Nanobody design against an endospore appendage protein

The target is the endospore appendages core domain-containing protein from Bacillaceae.

Target sequence: MSNEYEKYCPDLTTPPGCPDIFPRPPKPPRPPKKLKRPISDEICGNISQSCNGEPVEYWRSISIENLPSGTVSVVNKSDCTMIVNADLDGDGIADINLFIITENGQTKSATLDSISNLEIICEGDGAEKCTGTYCISLHYERFC

Starting nanobody, numbered sequentially along the chain: EVQLVESGGGLVQAGGSLRLSCVASGILTDDQQLAWYRQPPGNERDWVATIVGDFISYADSVKGRFTVSRDNAKNTLYLQMNSLEPEDTATYYCWDHNNKIWGQGTLVTVSS

Here is the predicted structure of the unmutated complex.
Amino acid sequence: MSNEYEKYCPDLTTPPGCPDIFPRPPKPPRPPKKLKRPISDEICGNISQSCNGEPVEYWRSISIENLPSGTVSVVNKSDCTMIVNADLDGDGIADINLFIITENGQTKSATLDSISNLEIICEGDGAEKCTGTYCISLHYERFC
Amino acid sequence: EVQLVESGGGLVQAGGSLRLSCVASGILTDDQQLAWYRQPPGNERDWVATIVGDFISYADSVKGRFTVSRDNAKNTLYLQMNSLEPEDTATYYCWDHNNKIWGQGTLVTVSS
Repeated sequence: MSNEYEKYCPDLTTPPGCPDIFPRPPKPPRPPKKLKRPISDEICGNISQSCNGEPVEYWRSISIENLPSGTVSVVNKSDCTMIVNADLDGDGIADINLFIITENGQTKSATLDSISNLEIICEGDGAEKCTGTYCISLHYERFC
Repeated sequence: EVQLVESGGGLVQAGGSLRLSCVASGILTDDQQLAWYRQPPGNERDWVATIVGDFISYADSVKGRFTVSRDNAKNTLYLQMNSLEPEDTATYYCWDHNNKIWGQGTLVTVSS
């Protein structure tokens, strides 16, 4: 069931046939014209790339105007080193390093005020596979 | 505008040493993710080493022989190459991942 319901409160009225001893409560004020609603998303996926130092992007925001805040969590399931980077301002120029995971089986996480993509570089023996999982918890607002 | 200029390449005999420099036109900080790559003649560009803050990693083929260092006061990234072998012959590039900028490269030739 998609959001086909409007977020309006129903009016409370005295039932038909009852005495008018239940005065009608006042209507709540109508909400402002541009309401913002908080939204939470969780995105998880598999990491699979070569350990050759070439970056691979696993997630990006397409709607740039209001970048979400969020938490990135990455599990390294390989013997390669994972360098986990993100672009915070959406211009593609100034990636920052969130963390580096050198150990097979290790999980690291970072919480950010804004995030526009997730990029992972794996380094090691170029013939090896860099594998693992990632999860991103996102928080942003949408106008209703 | 950030630019990277490599220098220090040349001809050296096997077993010898060279020190490459990569001078940045902007200010280098410990937060920057910098790397060395090399392109052997007729081959694809291969990763050599990465430095991010205190973390340094090397390709298996160069571990123990190559050393990366950074001098932020001089805005310079270094690659010290020891015990050079003919298969180390390549054009060496520095890479600034934050700004997505390659240097122009410096040729290293190792003769047997």

All structures and outcomes here come from computation, and none has been measured in the laboratory.

Mutant 1. The nanobody receives D31K, S57N and K100R. D31 in CDR1 has no lasting contact, S57 in CDR2 hydrogen-bonds to target E123, and K100 in CDR3 forms a salt bridge with target D95. Computed binding goes up, and this mutant becomes the incumbent. K31 stays free, N57 keeps the E123 bond, and R100 pairs with target E119 instead, while binder H97 loses a hydrogen bond to target N85. Arginine's broad charged tip may suit E119, but no swap can be credited alone.

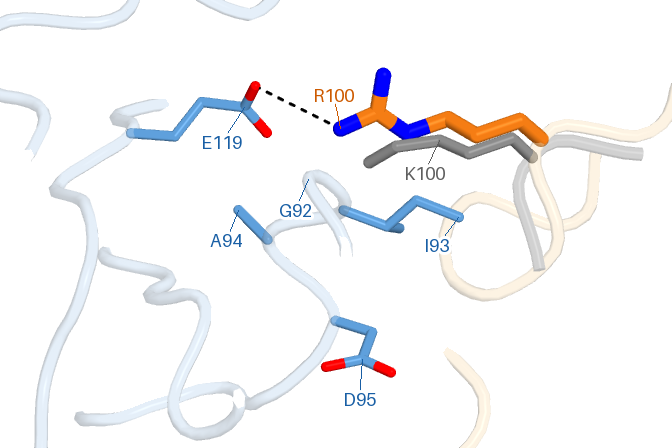
K100R near target D95 and E119, with the old side chain gray, the new one orange and target residues blue. Here and below, any dashes link polar atoms that lie close in one sampled model; only those that persist from model to model count as bonds in the text.

Mutant 2. I56T changes a CDR2 residue that makes no stable contact with the target. The mutant ranks higher and is carried forward. Threonine makes none either, so the contacts leave the gain unexplained.

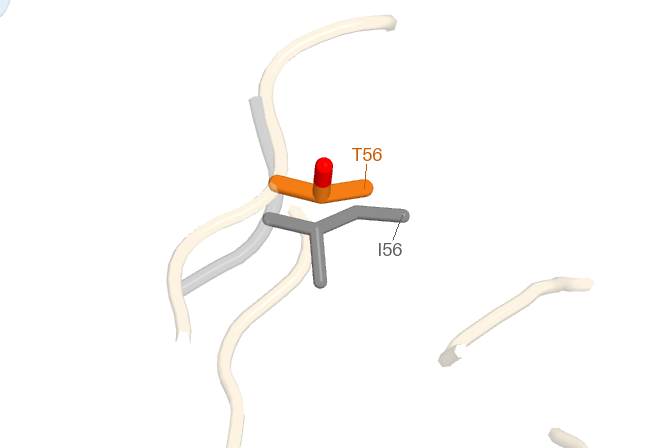
I56T, with no target residue close enough to draw.

Mutant 3. K31R replaces the uninvolved CDR1 lysine. The result is expected to be a weaker binder and is set aside. R31 only grazes target I96, which does not account for the decline.

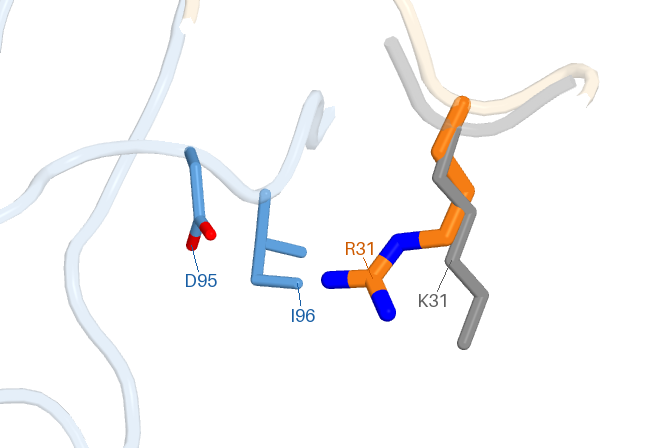
K31R beside target D95 and I96.

Mutant 4. F55Y is paired with R100I. F55 in CDR2 rests against target T81, I100 and T102, and R100 bridges to target E119. This mutant ranks far lower, and no reliable placement is found for it. Losing the charge pair or adding a hydroxyl at a partly nonpolar patch could be responsible.

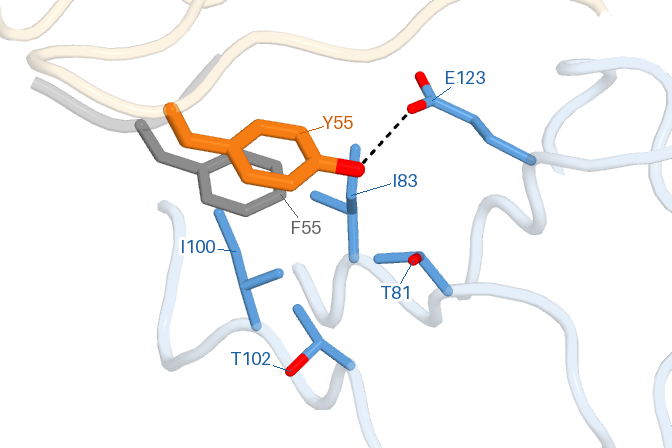
F55Y near target T81, I100 and T102.

Mutant 5. The swaps are Q33E, V52L and R100H. Q33 in CDR1 hydrogen-bonds to target N85, V52 in CDR2 lies against target N97 and I100, and R100 pairs with target E119. Computed binding goes down sharply. E33 keeps the N85 bond and touches I83, but brings negative charge close to E123. L52 retains only N97, H100 leans on target I93, and binder F55 trades T102 for I83. Repulsion and the missing salt bridge are both plausible costs.

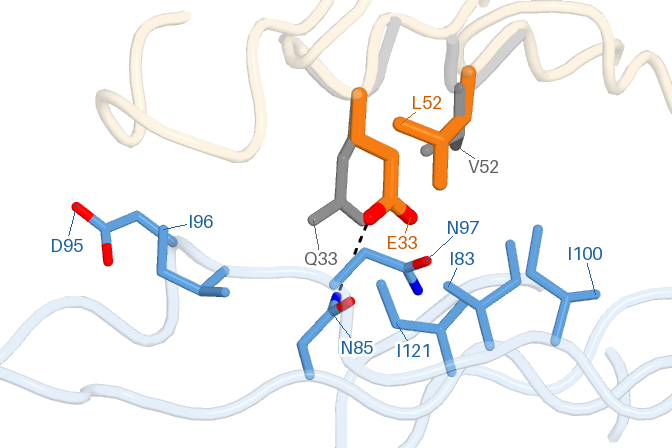
Q33E and V52L among target I83, N85, N97 and I100.

Mutant 6. Q33F, T50A and R100S come together. Q33 bonds to target N85, T50 in CDR2 touches and hydrogen-bonds to target E123, and R100 pairs with E119. The mutant is expected to be a much weaker binder, with no dependable bound arrangement. Removing these polar interactions at once may leave too little to orient the nanobody.

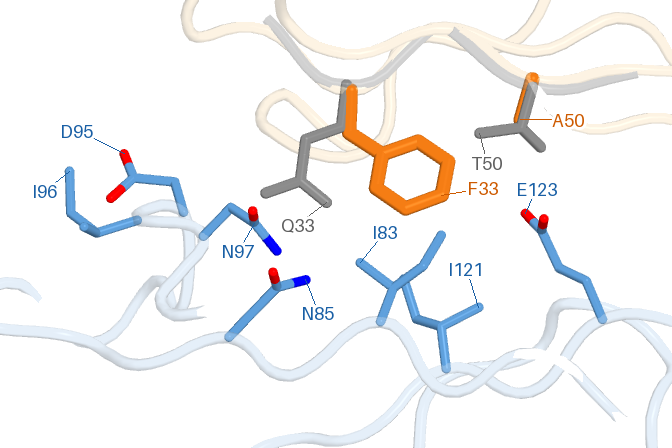
Q33F and T50A near target N85 and E123, with the mutant laid onto the incumbent's pose.

Mutant 7. Q33L alone replaces the glutamine bonded to target N85. Computed binding is essentially unchanged, and the incumbent stays. Leucine settles against target I83 and I121, so nonpolar contact seems to make up for the lost hydrogen bond.

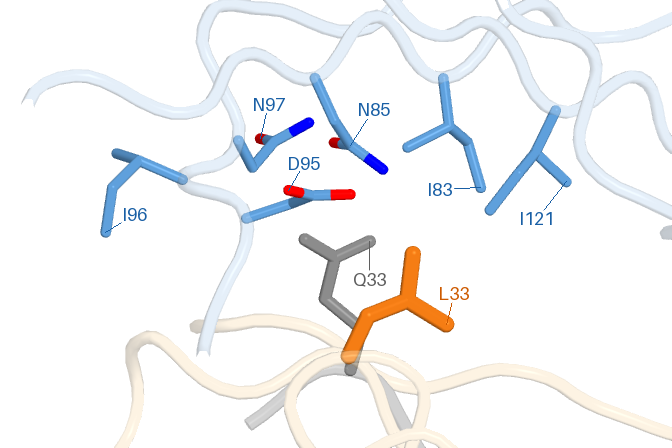
Q33L beside target I83, N85 and I121.

Mutant 8. N98R alters a CDR3 asparagine that touches target D95 and hydrogen-bonds to its backbone. The mutant ranks lower. R98 still touches D95 and forms a salt bridge with it, but the backbone bond is gone. A short side chain holding the backbone may be worth more here than a flexible charge pair.

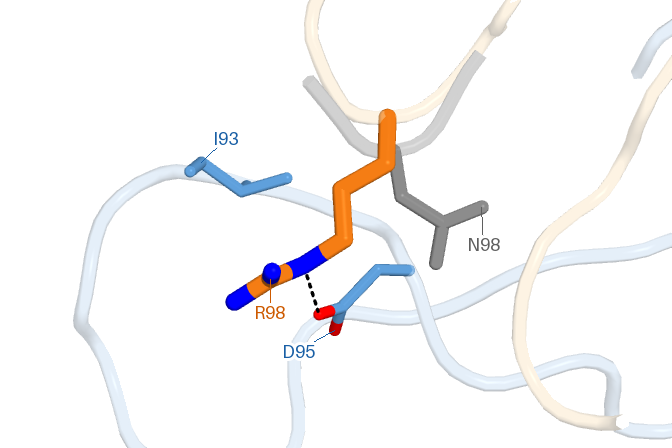
N98R near target I93 and D95.

Mutant 9. H97Y replaces the CDR3 histidine that sits against target P55 and I121 and hydrogen-bonds to E119. Computed binding goes down. Tyrosine touches G53, I121 and E123, and bonds to E123 instead. Binder Y37 loses its bond to the target G53 backbone, and binder N57 loses its bond to E123. The larger ring probably disturbs its neighbors while giving up a useful link to E119.

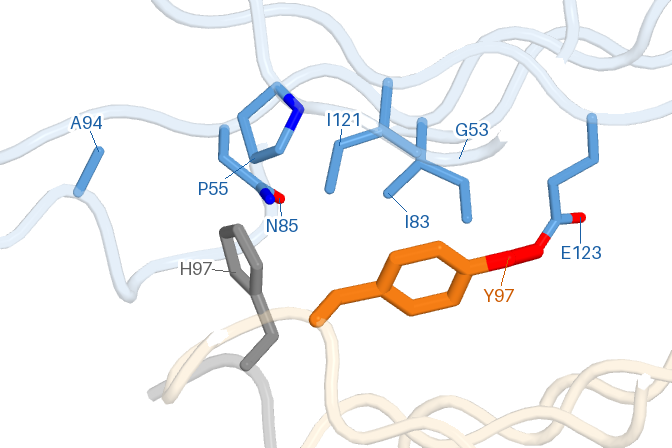
H97Y among target G53, P55, I121 and E123.

Mutant 10. F55I, N57Y and H97L are combined. F55 covers target T81, I100 and T102, N57 bonds to T81 and E123, and H97 contacts P55, I121 and E119. A weaker binder is expected. The nanobody shifts: I55 comes away from the target, Y57 takes over I100 and T102, and L97 keeps only I121. Binder N98 loses its backbone bond, and binder D46 bonds to the target G126 backbone but nears the like-charged D125. The new contacts apparently fail to repay the lost ones.

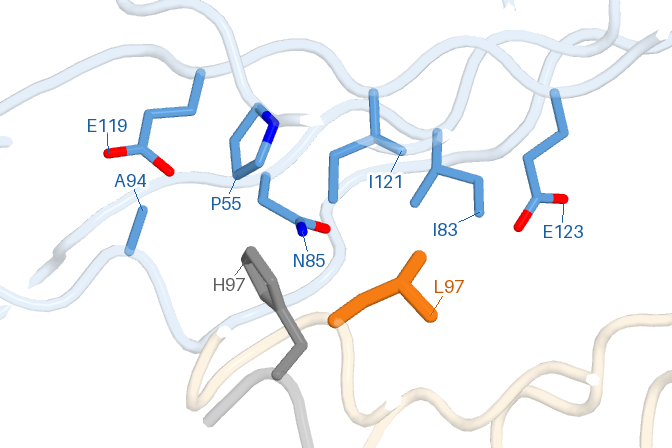
H97L near target P55, E119 and I121.

Mutant 11. T50S and F55T shrink the CDR2 residues that meet, respectively, target E123 and the T81, I100 and T102 patch. The mutant ranks far below the incumbent. S50 keeps the hydrogen bond to E123 without the close packing, and T55 reaches only I100. Despite new contacts from neighbors, the smaller side chains probably cover too little surface.

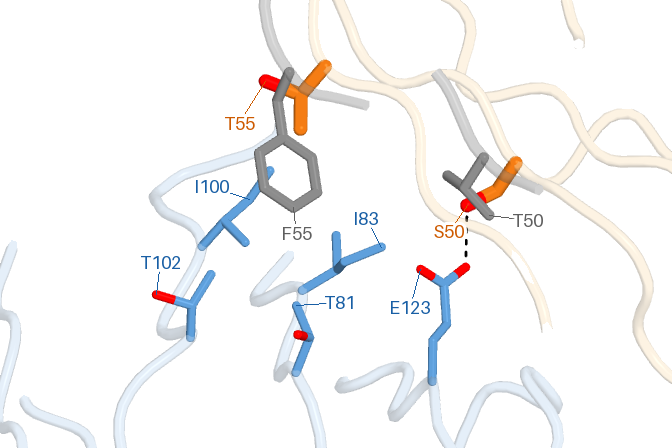
F55T and T50S near target T81, I100, T102 and E123.

Mutant 12. V52I is joined by N99R. V52 touches target N97 and I100, while N99 in CDR3 has no lasting partner. This mutant is expected to be a stronger binder and becomes the incumbent. I52 now lies against target I83, and R99 remains free. A better nonpolar fit may help, as may positive charge near an acidic surface, but the swaps are not tested separately.

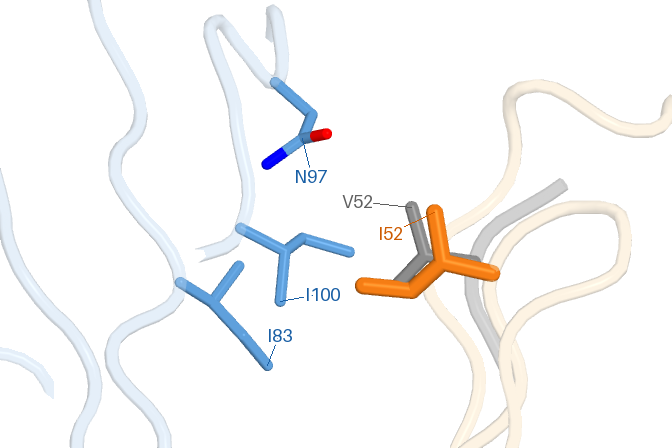
V52I beside target I83, N97 and I100.

Mutant 13. N57G and R100Y replace the residue bonded to target T81 and E123 and the one paired with target E119. Computed binding goes down steeply. G57 loses contact, while Y100 touches P55 and offers E119 only a neutral hydrogen bond. Binder Y37 switches from G53 to E123, and T50 no longer fits closely against E123. Both swaps plausibly weaken the hold on these glutamates.

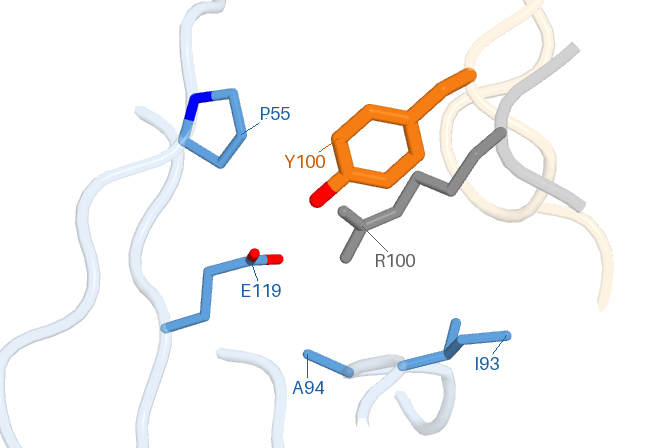
R100Y near target P55 and E119.

Mutant 14. I52T and R100G change the residues that engage target I83 and E119, respectively. The mutant ranks much lower, and its position on the target is uncertain. The likely costs are reduced nonpolar contact and a missing salt bridge, perhaps with a floppier CDR3 from the glycine.

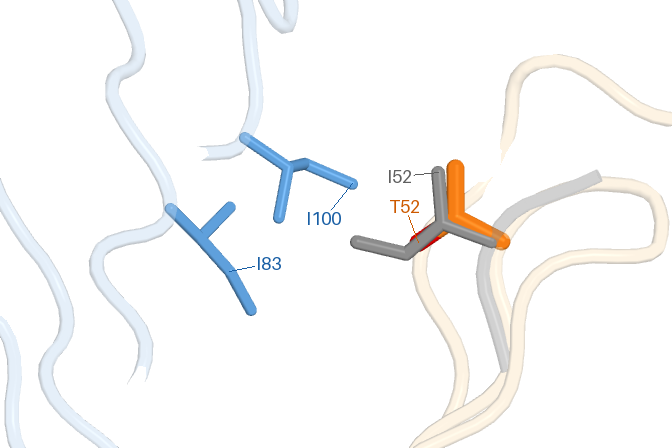
I52T near target I83 and I100, with the mutant laid onto the incumbent's pose.

Mutant 15. L28I, Q32N and Q33L all fall in CDR1. Of the old residues, only Q33 holds the target, through N85. The mutant ranks about level, so the incumbent remains. I28 and N32 stay free, and L33 meets target I83 as binder I52 loses it. The leucine appears to exchange contacts with no net benefit.

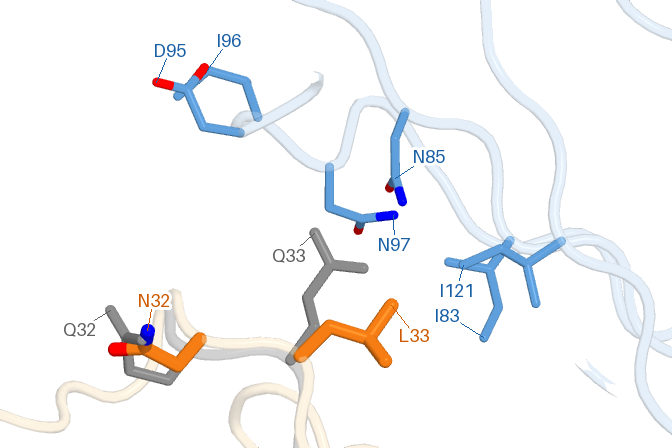
Q33L and Q32N near target I83, N85 and I121.

The best design is mutant 12, carrying D31K, V52I, I56T, S57N, N99R and K100R. It ranks far above the start, and its interface is predicted with confidence.

Final sequence: EVQLVESGGGLVQAGGSLRLSCVASGILTDKQQLAWYRQPPGNERDWVATIIGDFTNYADSVKGRFTVSRDNAKNTLYLQMNSLEPEDTATYYCWDHNRRIWGQGTLVTVSS

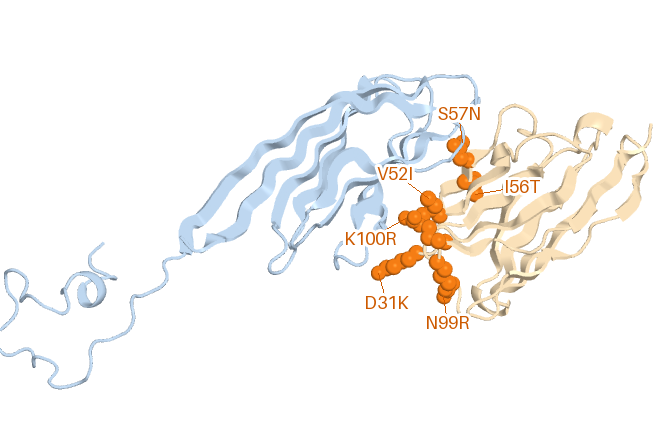
The final complex, with the target pale blue, the binder pale orange and side chains that differ from the start as orange spheres.

The predictions favor a binder that meets this target's acidic residues with hydrogen-bond donors and positive charge, and covers the nonpolar surface beside them. Target E123 takes hydrogen bonds from binder W47, T50 and N57, while target E119 pairs with H97 and R100. Every mutant that replaces R100 ranks far lower, though each also carries other swaps. Binder Y37 and N98 hold the target backbone at G53 and D95. For nonpolar contact, the favored residues are phenylalanine at binder position 55, over target T81, I100 and T102, and isoleucine at 52, against target I83. Position 33 accepts glutamine or leucine.

The single swaps argue against tyrosine at 97 and arginine at 31 or 98. The combined swaps suggest, less firmly, avoiding negative charge near target E123, smaller side chains at 50 and 55, and loss of the asparagine at 57.